The target was a HAD family hydrolase from Burkholderiaceae, possibly a single domain of the full protein. Its binding site lay along a helix near the C-terminus, together with a neighboring strand and loops, and mixed nonpolar side chains with charged ones.

Target sequence: MFDMDGTLLLPDRRPVSLLEVAGSQGLVVVGVGRGGERGFQMVHRFHDAGERLAADGIHLAFVYPRESARHVMDPISVASARFRHHPRLLLDVDGCCFAQGVSPRLLRAVYLGDEMKRLAGLDIDVRNAAWDIEFDAFLMACRLAPSY

Starting binder, a 65-residue minibinder: MSEEEEFDEKMMQVLKFKYREARRRGLSDEDIRRKLDSFVRSMGVPPELRRRLEAIKERLLRENR

Predicted complex (target, then binder):
């Protein structure tokens, strides 16, 4: 269950809600666990996929749990500085997402479509050698899901 | 190429990778099917896409057995 009005923080500490970051055709919310660099790596790796989704009105957001505040907002970190103005790398300070929490080794993704209806979902263990191609295939499924 | 065809090709690629990894680990045919079934179920997609993914899985299993 998602709290669409709950507060998340952008890397520059501006507050936003999931509704505010969603696109016209919805939002893919990806919980990246407590790993410090994983969210930044995902943003880099899936930038083009995110742009293709955005062209279809579907925004892609990567969400860190509140325990990761130092990793996301550390003023000394070069990686954090590069993403300080990223519009959809989010810190979930209020627990708005993934009520069961997000394991450090689990990539949890949910596509919330029109009226925030769950249209697709995937849990991936990132130790799986195929995790990146599975996630890429999941994003392709998200582009098709509204048609069904 | 249509988006459905692109989806089919991407999903076949994923399933082939998982099949080859399981075969390399020496898993039985039944264990391989269980792993592929588990992956297909983990993709929480609309029923029509699930049916399409199931068909791709069965085609892979048939062609390699």
């Amino acid at each position: 269950m998602f709290d669409m009005d709950g507060t998340l923080l952008l890397p520059d500490r501006r507050p936003v809600s999931l509704l505010e970051v969603a696109g016209s055709q919805g939002l893919v919310v990806v919980g990246v666990g407590r790993g410090g660099e994983r969210g930044f790596q995902m943003v880099h790796r899936f930038h083009d996929a995110g742009e293709r989704l955005a062209a279809d009105g579907i925004h892609l957001a990567f969400v860190y749990p509140r325990e990761s505040a130092r990793h996301v907002m550390d003023p000394i970190s070069v990686a954090s500085a590069r993403f300080r103005h990223h519009p959809r790398l989010l810190l979930d300070v209020d627990g708005c997402c993934f009520a069961q929490g997000v394991s450090p080794r689990l990539l949890r993704a949910v596509y919330l479509g029109d009226e925030m209806k769950r249209l697709a979902g995937l849990d991936i263990d990132v130790r799986n050698a195929a995790w990146d191609i599975e996630f890429d295939a999941f994003l392709m499924a998200c582009r098709l899901a509204p048609s069904y | 190429m249509s988006e459905e065809e692109e989806f089919d090709e991407k999903m076949m690629q994923v399933l082939k990778f998982k099949y080859r990894e399981a075969r390399r680990r020496g898993l039985s045919d039944e264990d391989i099917r269980r792993k592929l079934d588990s992956f297909v179920r983990s993709m929480g997609v609309p029923p029509e896409l699930r049916r399409r993914l199931e068909a791709i899985k069965e085609r892979l299993l048939r062609e390699n057995r």

All structures and outcomes described here were predicted by computer, and none was checked by experiment.

At the start, the binder's first helix ran along the target from Leu144 to Ala129. Its second helix reached the target's Glu134, the following loop met the strand at Gly121 and Leu122, and its third helix lay near the target's Leu144 and Tyr148. Each design made one change to the parent, meaning the best design so far.

The first change modeled was F17M, and it appeared to leave binding about the same. In the binder's first helix, Phe17 had rested against the target's Ala129, Ala130 and Ile133. Methionine kept the latter two, suggesting that a flexible nonpolar chain could stand in for the ring. The starting design remained the parent.

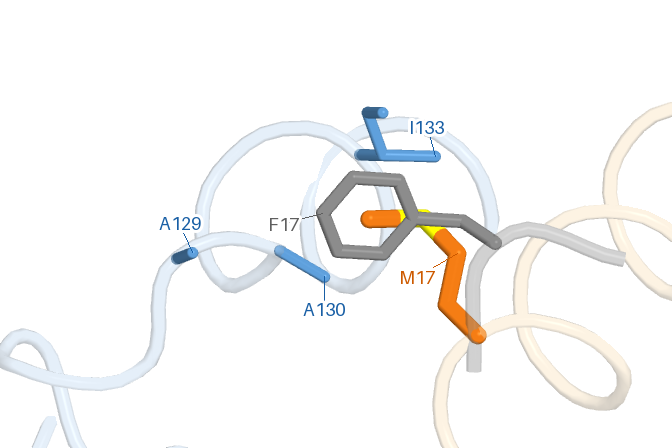
F17M beside the target's Ala129, Ala130 and Ile133, with the old side chain gray, the new one orange and target residues blue. Throughout, dashed lines are the polar contacts of just the one model drawn; the description keeps to bonds found in a majority of the models.

The K10W variant was predicted to be a weaker binder than the parent. Lys10, also in the first helix, had formed a salt bridge with the target's Asp136 and touched Ala137. With tryptophan, the binder could not be placed reliably. Losing the charge pair and adding a bulky ring may both have contributed.

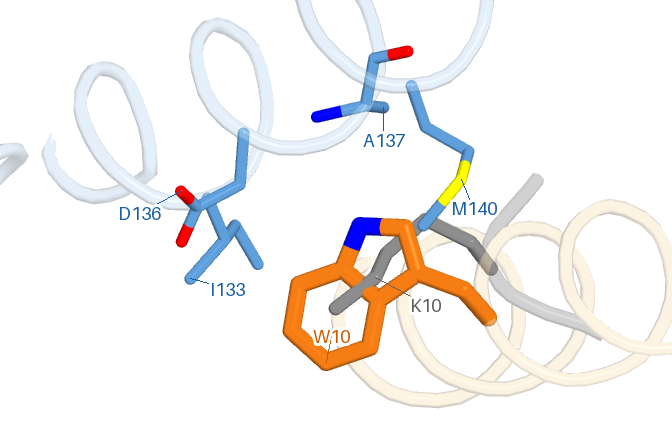
K10W with the target's Ile133, Asp136, Ala137 and Met140.

After E48S, the binder was expected to hold the target about as tightly as the parent did. Both glutamate and serine at this third-helix position touched the target's Tyr148, so neither length nor negative charge seemed necessary. The change was not kept.

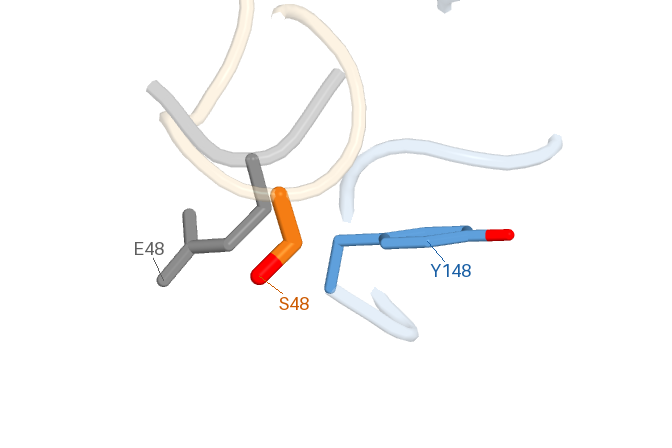
E48S next to the target's Tyr148.

Modeling F7R suggested far poorer binding. The binder's Phe7 had covered Met140, Ala141 and Leu144, a nonpolar patch on the target helix, and the arginine variant found no dependable binding position. Burying a charge means stripping away its water, a cost this patch probably could not repay.

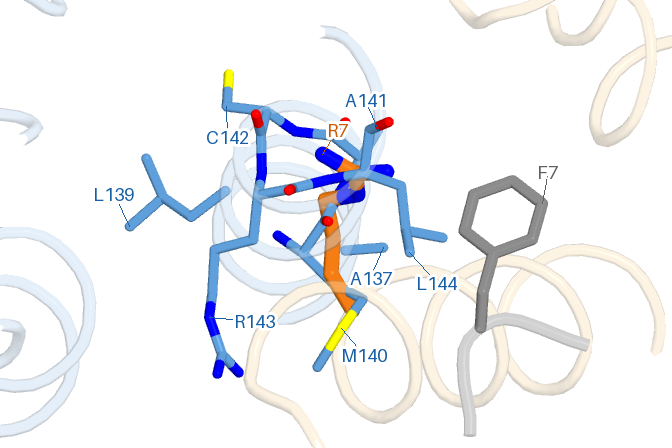
F7R laid onto the parent's pose, near target residues including Met140, Ala141 and Leu144.

Introduced into the parent, L49Y loosened predicted binding. Leu49, in the third helix, had touched the target's Leu144 and Tyr148, whereas tyrosine kept only Leu144. Farther away, the binder's Phe17 lost the target's Ile133 and its Met43 lost Leu122. The larger ring may have shifted how the whole binder sat.

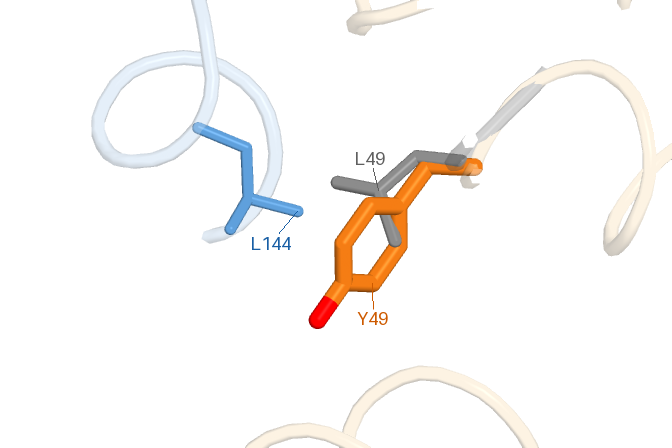
L49Y near the target's Leu144, with the parent laid onto the new pose.

With L49V modeled at the same position, binding appeared impaired. Valine still reached the target's Leu144 and Tyr148, and the binder's Glu6 gained a salt bridge with Arg143, though its Met43 left Leu122. The shorter side chain probably filled the space less completely than leucine.

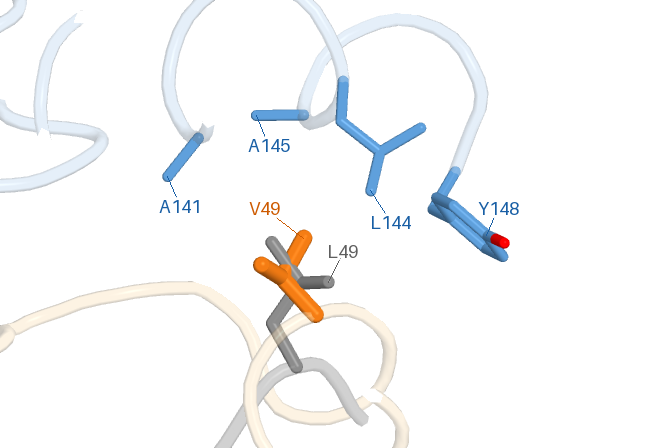
L49V among the target's Ala141, Leu144, Ala145 and Tyr148.

The E48I variant came out as a weaker binder in the prediction. Isoleucine touched the target's Tyr148, just as glutamate and serine had, so the local contact did not explain the result. The loss showed up at the far end of the interface, where the binder's Phe17 parted from the target's Ile133.

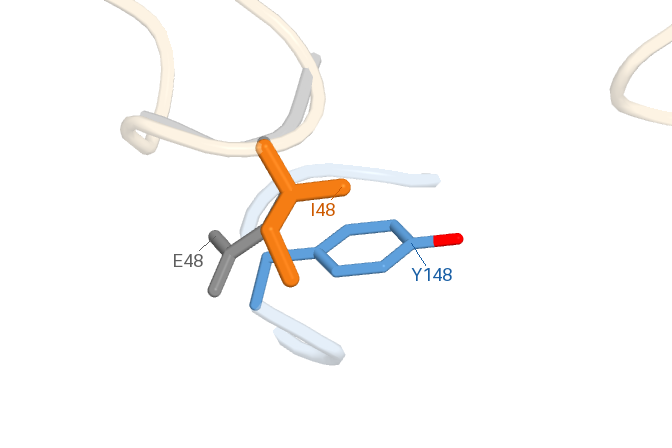
E48I beside the target's Tyr148, with the parent laid onto the new pose.

After L49I, the binder's computed hold on the target roughly matched the parent's. Isoleucine retained the target's Leu144 and Tyr148 and added Ala145, while the binder's Met11 lost Ala137. As an isomer of leucine, it plausibly supplied the right volume where valine had too little and tyrosine too much. The parent stayed as it was.

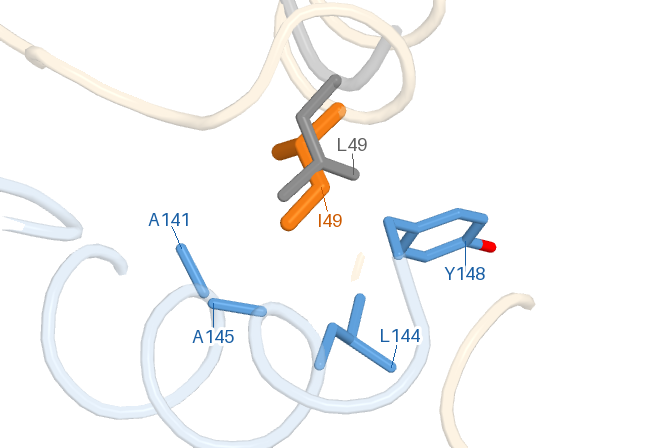
L49I with the target's Ala141, Leu144, Ala145 and Tyr148.

The calculation for F39N pointed to much poorer binding. Phe39, in the second helix, had leaned on the target's Glu134, and with asparagine the model could not settle on a complex. A glutamate has a nonpolar stem beneath its charged tip, which a small amide would cover poorly. The ring may also have supported the binder's own core.

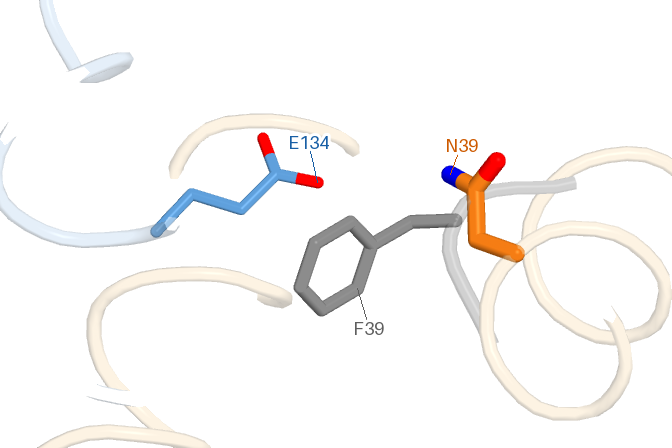
F39N near the target's Glu134.

Built into the parent, M11R was predicted to loosen binding sharply. Met11, in the first helix, had lain against the target's Ala137, and the arginine variant had no trustworthy docked arrangement. That contact had vanished harmlessly in other designs, so the likelier problem was a large charged group in nonpolar surroundings.

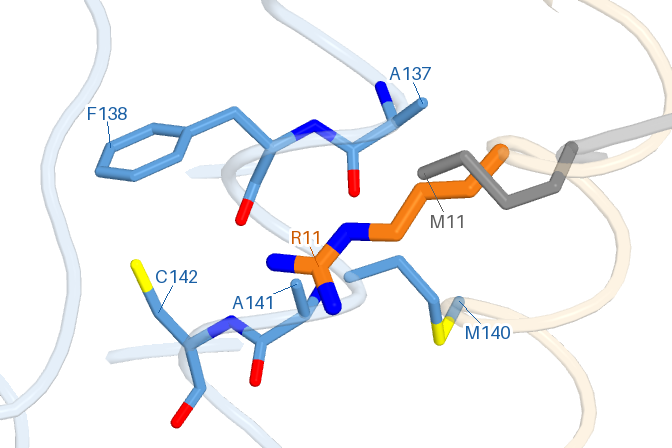
M11R laid onto the parent's pose, near target residues including Ala137, Phe138 and Ala141.

The next change modeled, M43E, appeared to impair binding. From the loop after the second helix, the binder's Met43 had nestled against the target's Leu122 and Phe138. Glutamate left the binder's placement uncertain, probably because these hydrophobic neighbors offered nothing to a carboxylate.

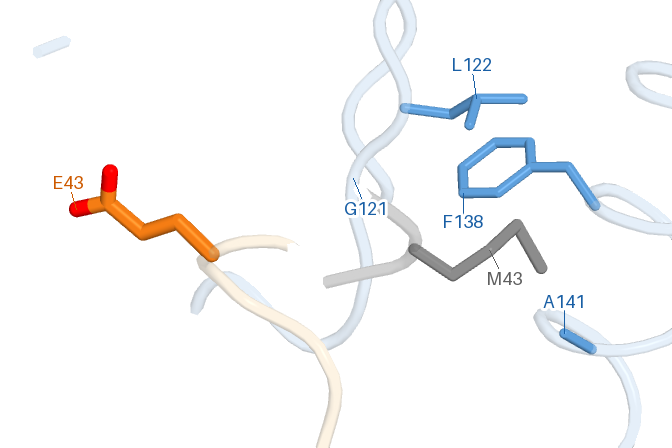
M43E laid onto the parent's pose, with the target's Gly121, Leu122, Phe138 and Ala141.

The L49F variant was computed to bind more weakly than the parent. Phenylalanine kept leucine's partners on the target, Leu144 and Tyr148, but the binder's Phe7 lost Leu144 and its Phe17 lost Ile133. As with tyrosine, a ring here seemed to disturb the first helix, even without a hydroxyl.

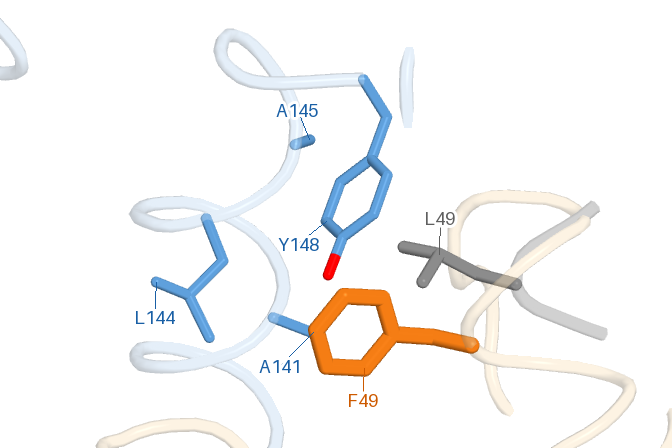
L49F among the target's Ala141, Leu144, Ala145 and Tyr148.

After L49K, the binder was expected to hold the target far more loosely. Leucine's contacts with the target's Leu144 and Tyr148 gave way to a complex too uncertain to interpret. The wrong size had been costly at this position, but a charge was apparently costlier still.

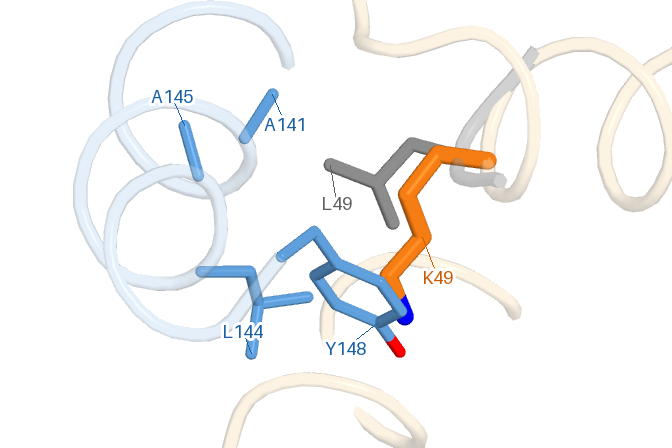
L49K laid onto the parent's pose, facing the target's Ala141, Leu144, Ala145 and Tyr148.

Modeling K35E suggested far better binding. Neither lysine nor glutamate at this second-helix position touched the target consistently, and the only interface difference was that the binder's Phe7 lost the target's Met140. The contacts therefore did not explain the gain, though reversing the charge might have acted on the binder's own fold or at long range. This design became the parent.

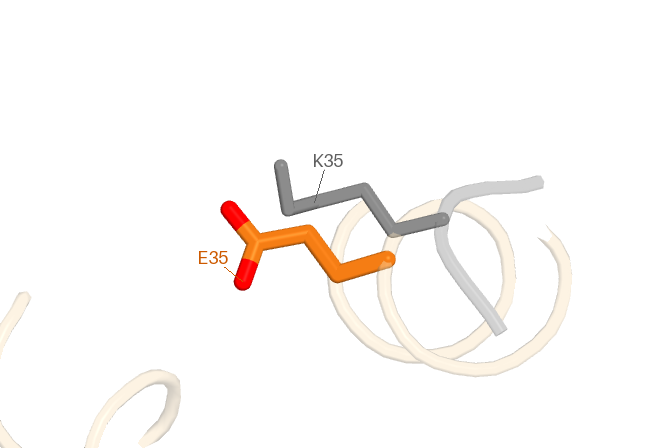
K35E, with no target residue close enough to be drawn.

Added to the new parent, F39Y loosened predicted binding. Tyrosine kept phenylalanine's contact with the target's Glu134, formed a hydrogen bond to it and reached Leu122. However, the binder's Glu3 lost the target's Leu144 and its Phe17 lost Ile133. Accommodating the hydroxyl may have cost more across the interface than the new bond returned. Together with F39N, this suggested a preference for a wholly nonpolar ring.

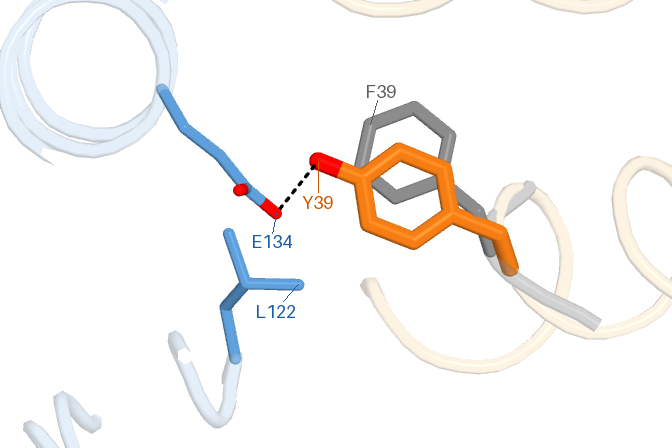
F39Y with the target's Leu122 and Glu134, the parent laid onto the new pose.

When E3L was modeled, it appeared to enhance binding. At the start of the first helix, Glu3 had formed a salt bridge with the target's Arg143 and touched Leu144, but had also sat near the like-charged Asp56. Leucine lay against Met140, Arg143 and Leu144, and the binder's Glu4 now reached Leu144 too. Nonpolar coverage and relief from repulsion apparently outweighed the lost salt bridge. This design, carrying K35E and E3L, became the parent.

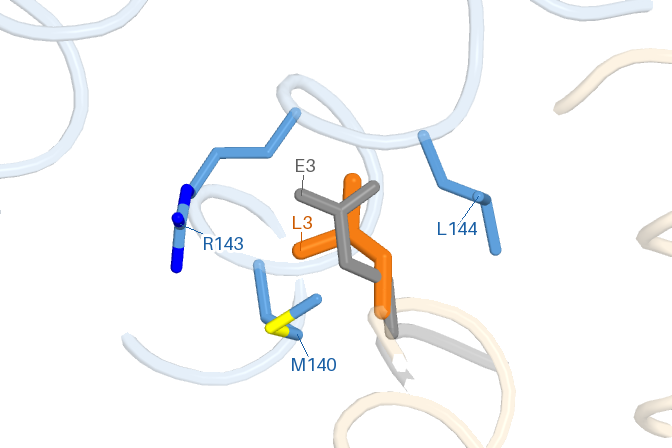
E3L against the target's Met140, Arg143 and Leu144.

The L53I variant was predicted to bind much like the parent. Neither residue at this third-helix position made a lasting contact with the target. Elsewhere, the binder gained contacts with the target's Ala129 and Ala141 but lost some with Met140 and Arg143, shifts that may have balanced out. The change was not carried forward.

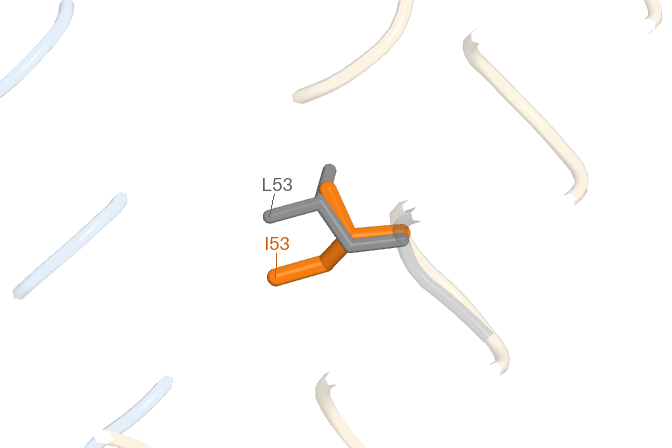
L53I, with no target residue near enough to be shown.

After V14I, the binder's modeled hold was looser than the parent's. In the first helix, Val14 had touched the target's Ile133, and isoleucine reached Glu134 as well. Yet the binder's Met11 lost the target's Ala137, its Phe17 lost Ile133, and its Glu6 lost the salt bridge with Arg143. The extra carbon may have propped the helix away from the target.

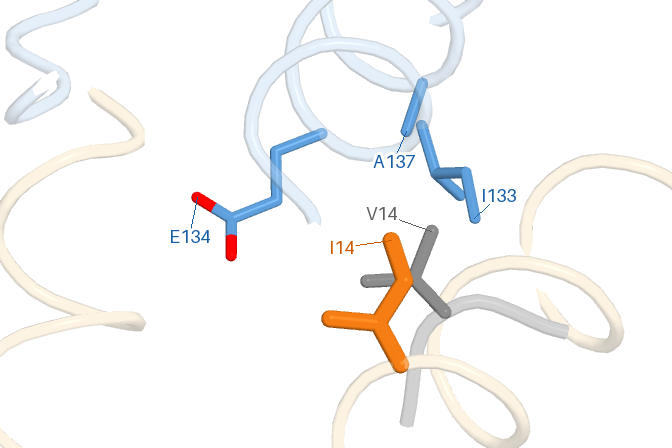
V14I beside the target's Ile133, Glu134 and Ala137.

The best design overall combined K35E and E3L. It was predicted to bind far better than the starting binder, with a confidently modeled interface.

Final sequence: MSLEEEFDEKMMQVLKFKYREARRRGLSDEDIRRELDSFVRSMGVPPELRRRLEAIKERLLRENR

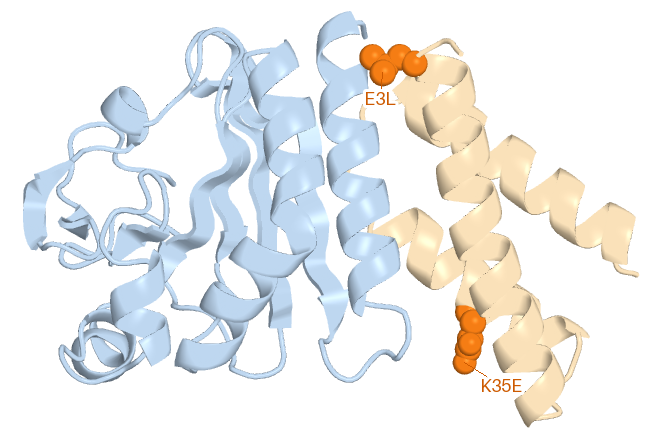
The final complex, with the target pale blue, the binder pale orange and the changed side chains as orange spheres.

Taken together, the predictions favored a binder that covered the nonpolar face of the target helix with closely fitting side chains. Leu3 and Phe7 served the patch around the target's Met140, Ala141 and Leu144, while Met11 faced Ala137, Phe39 met Glu134 and Met43 met Phe138. Binder position 49 suited leucine or isoleucine, and position 14 suited valine over isoleucine. Position 17 accepted phenylalanine or methionine, and every design that lost its contact with the target's Ile133 was predicted to bind worse.

Charge was favored where it had a partner, as with the binder's Lys10 and the target's Asp136. Further salt bridges from the binder's Glu6 to Arg143 and Lys18 to Glu134, and a backbone hydrogen bond from its Gly44 to the target's Gly121, were present but never changed directly. Glutamate was strongly preferred to lysine at binder position 35, for reasons that remained unclear. The predictions argued against charges at binder positions 7, 11, 43 and 49, polar groups at 39, isoleucine at 48, and rings or the smaller valine at 49.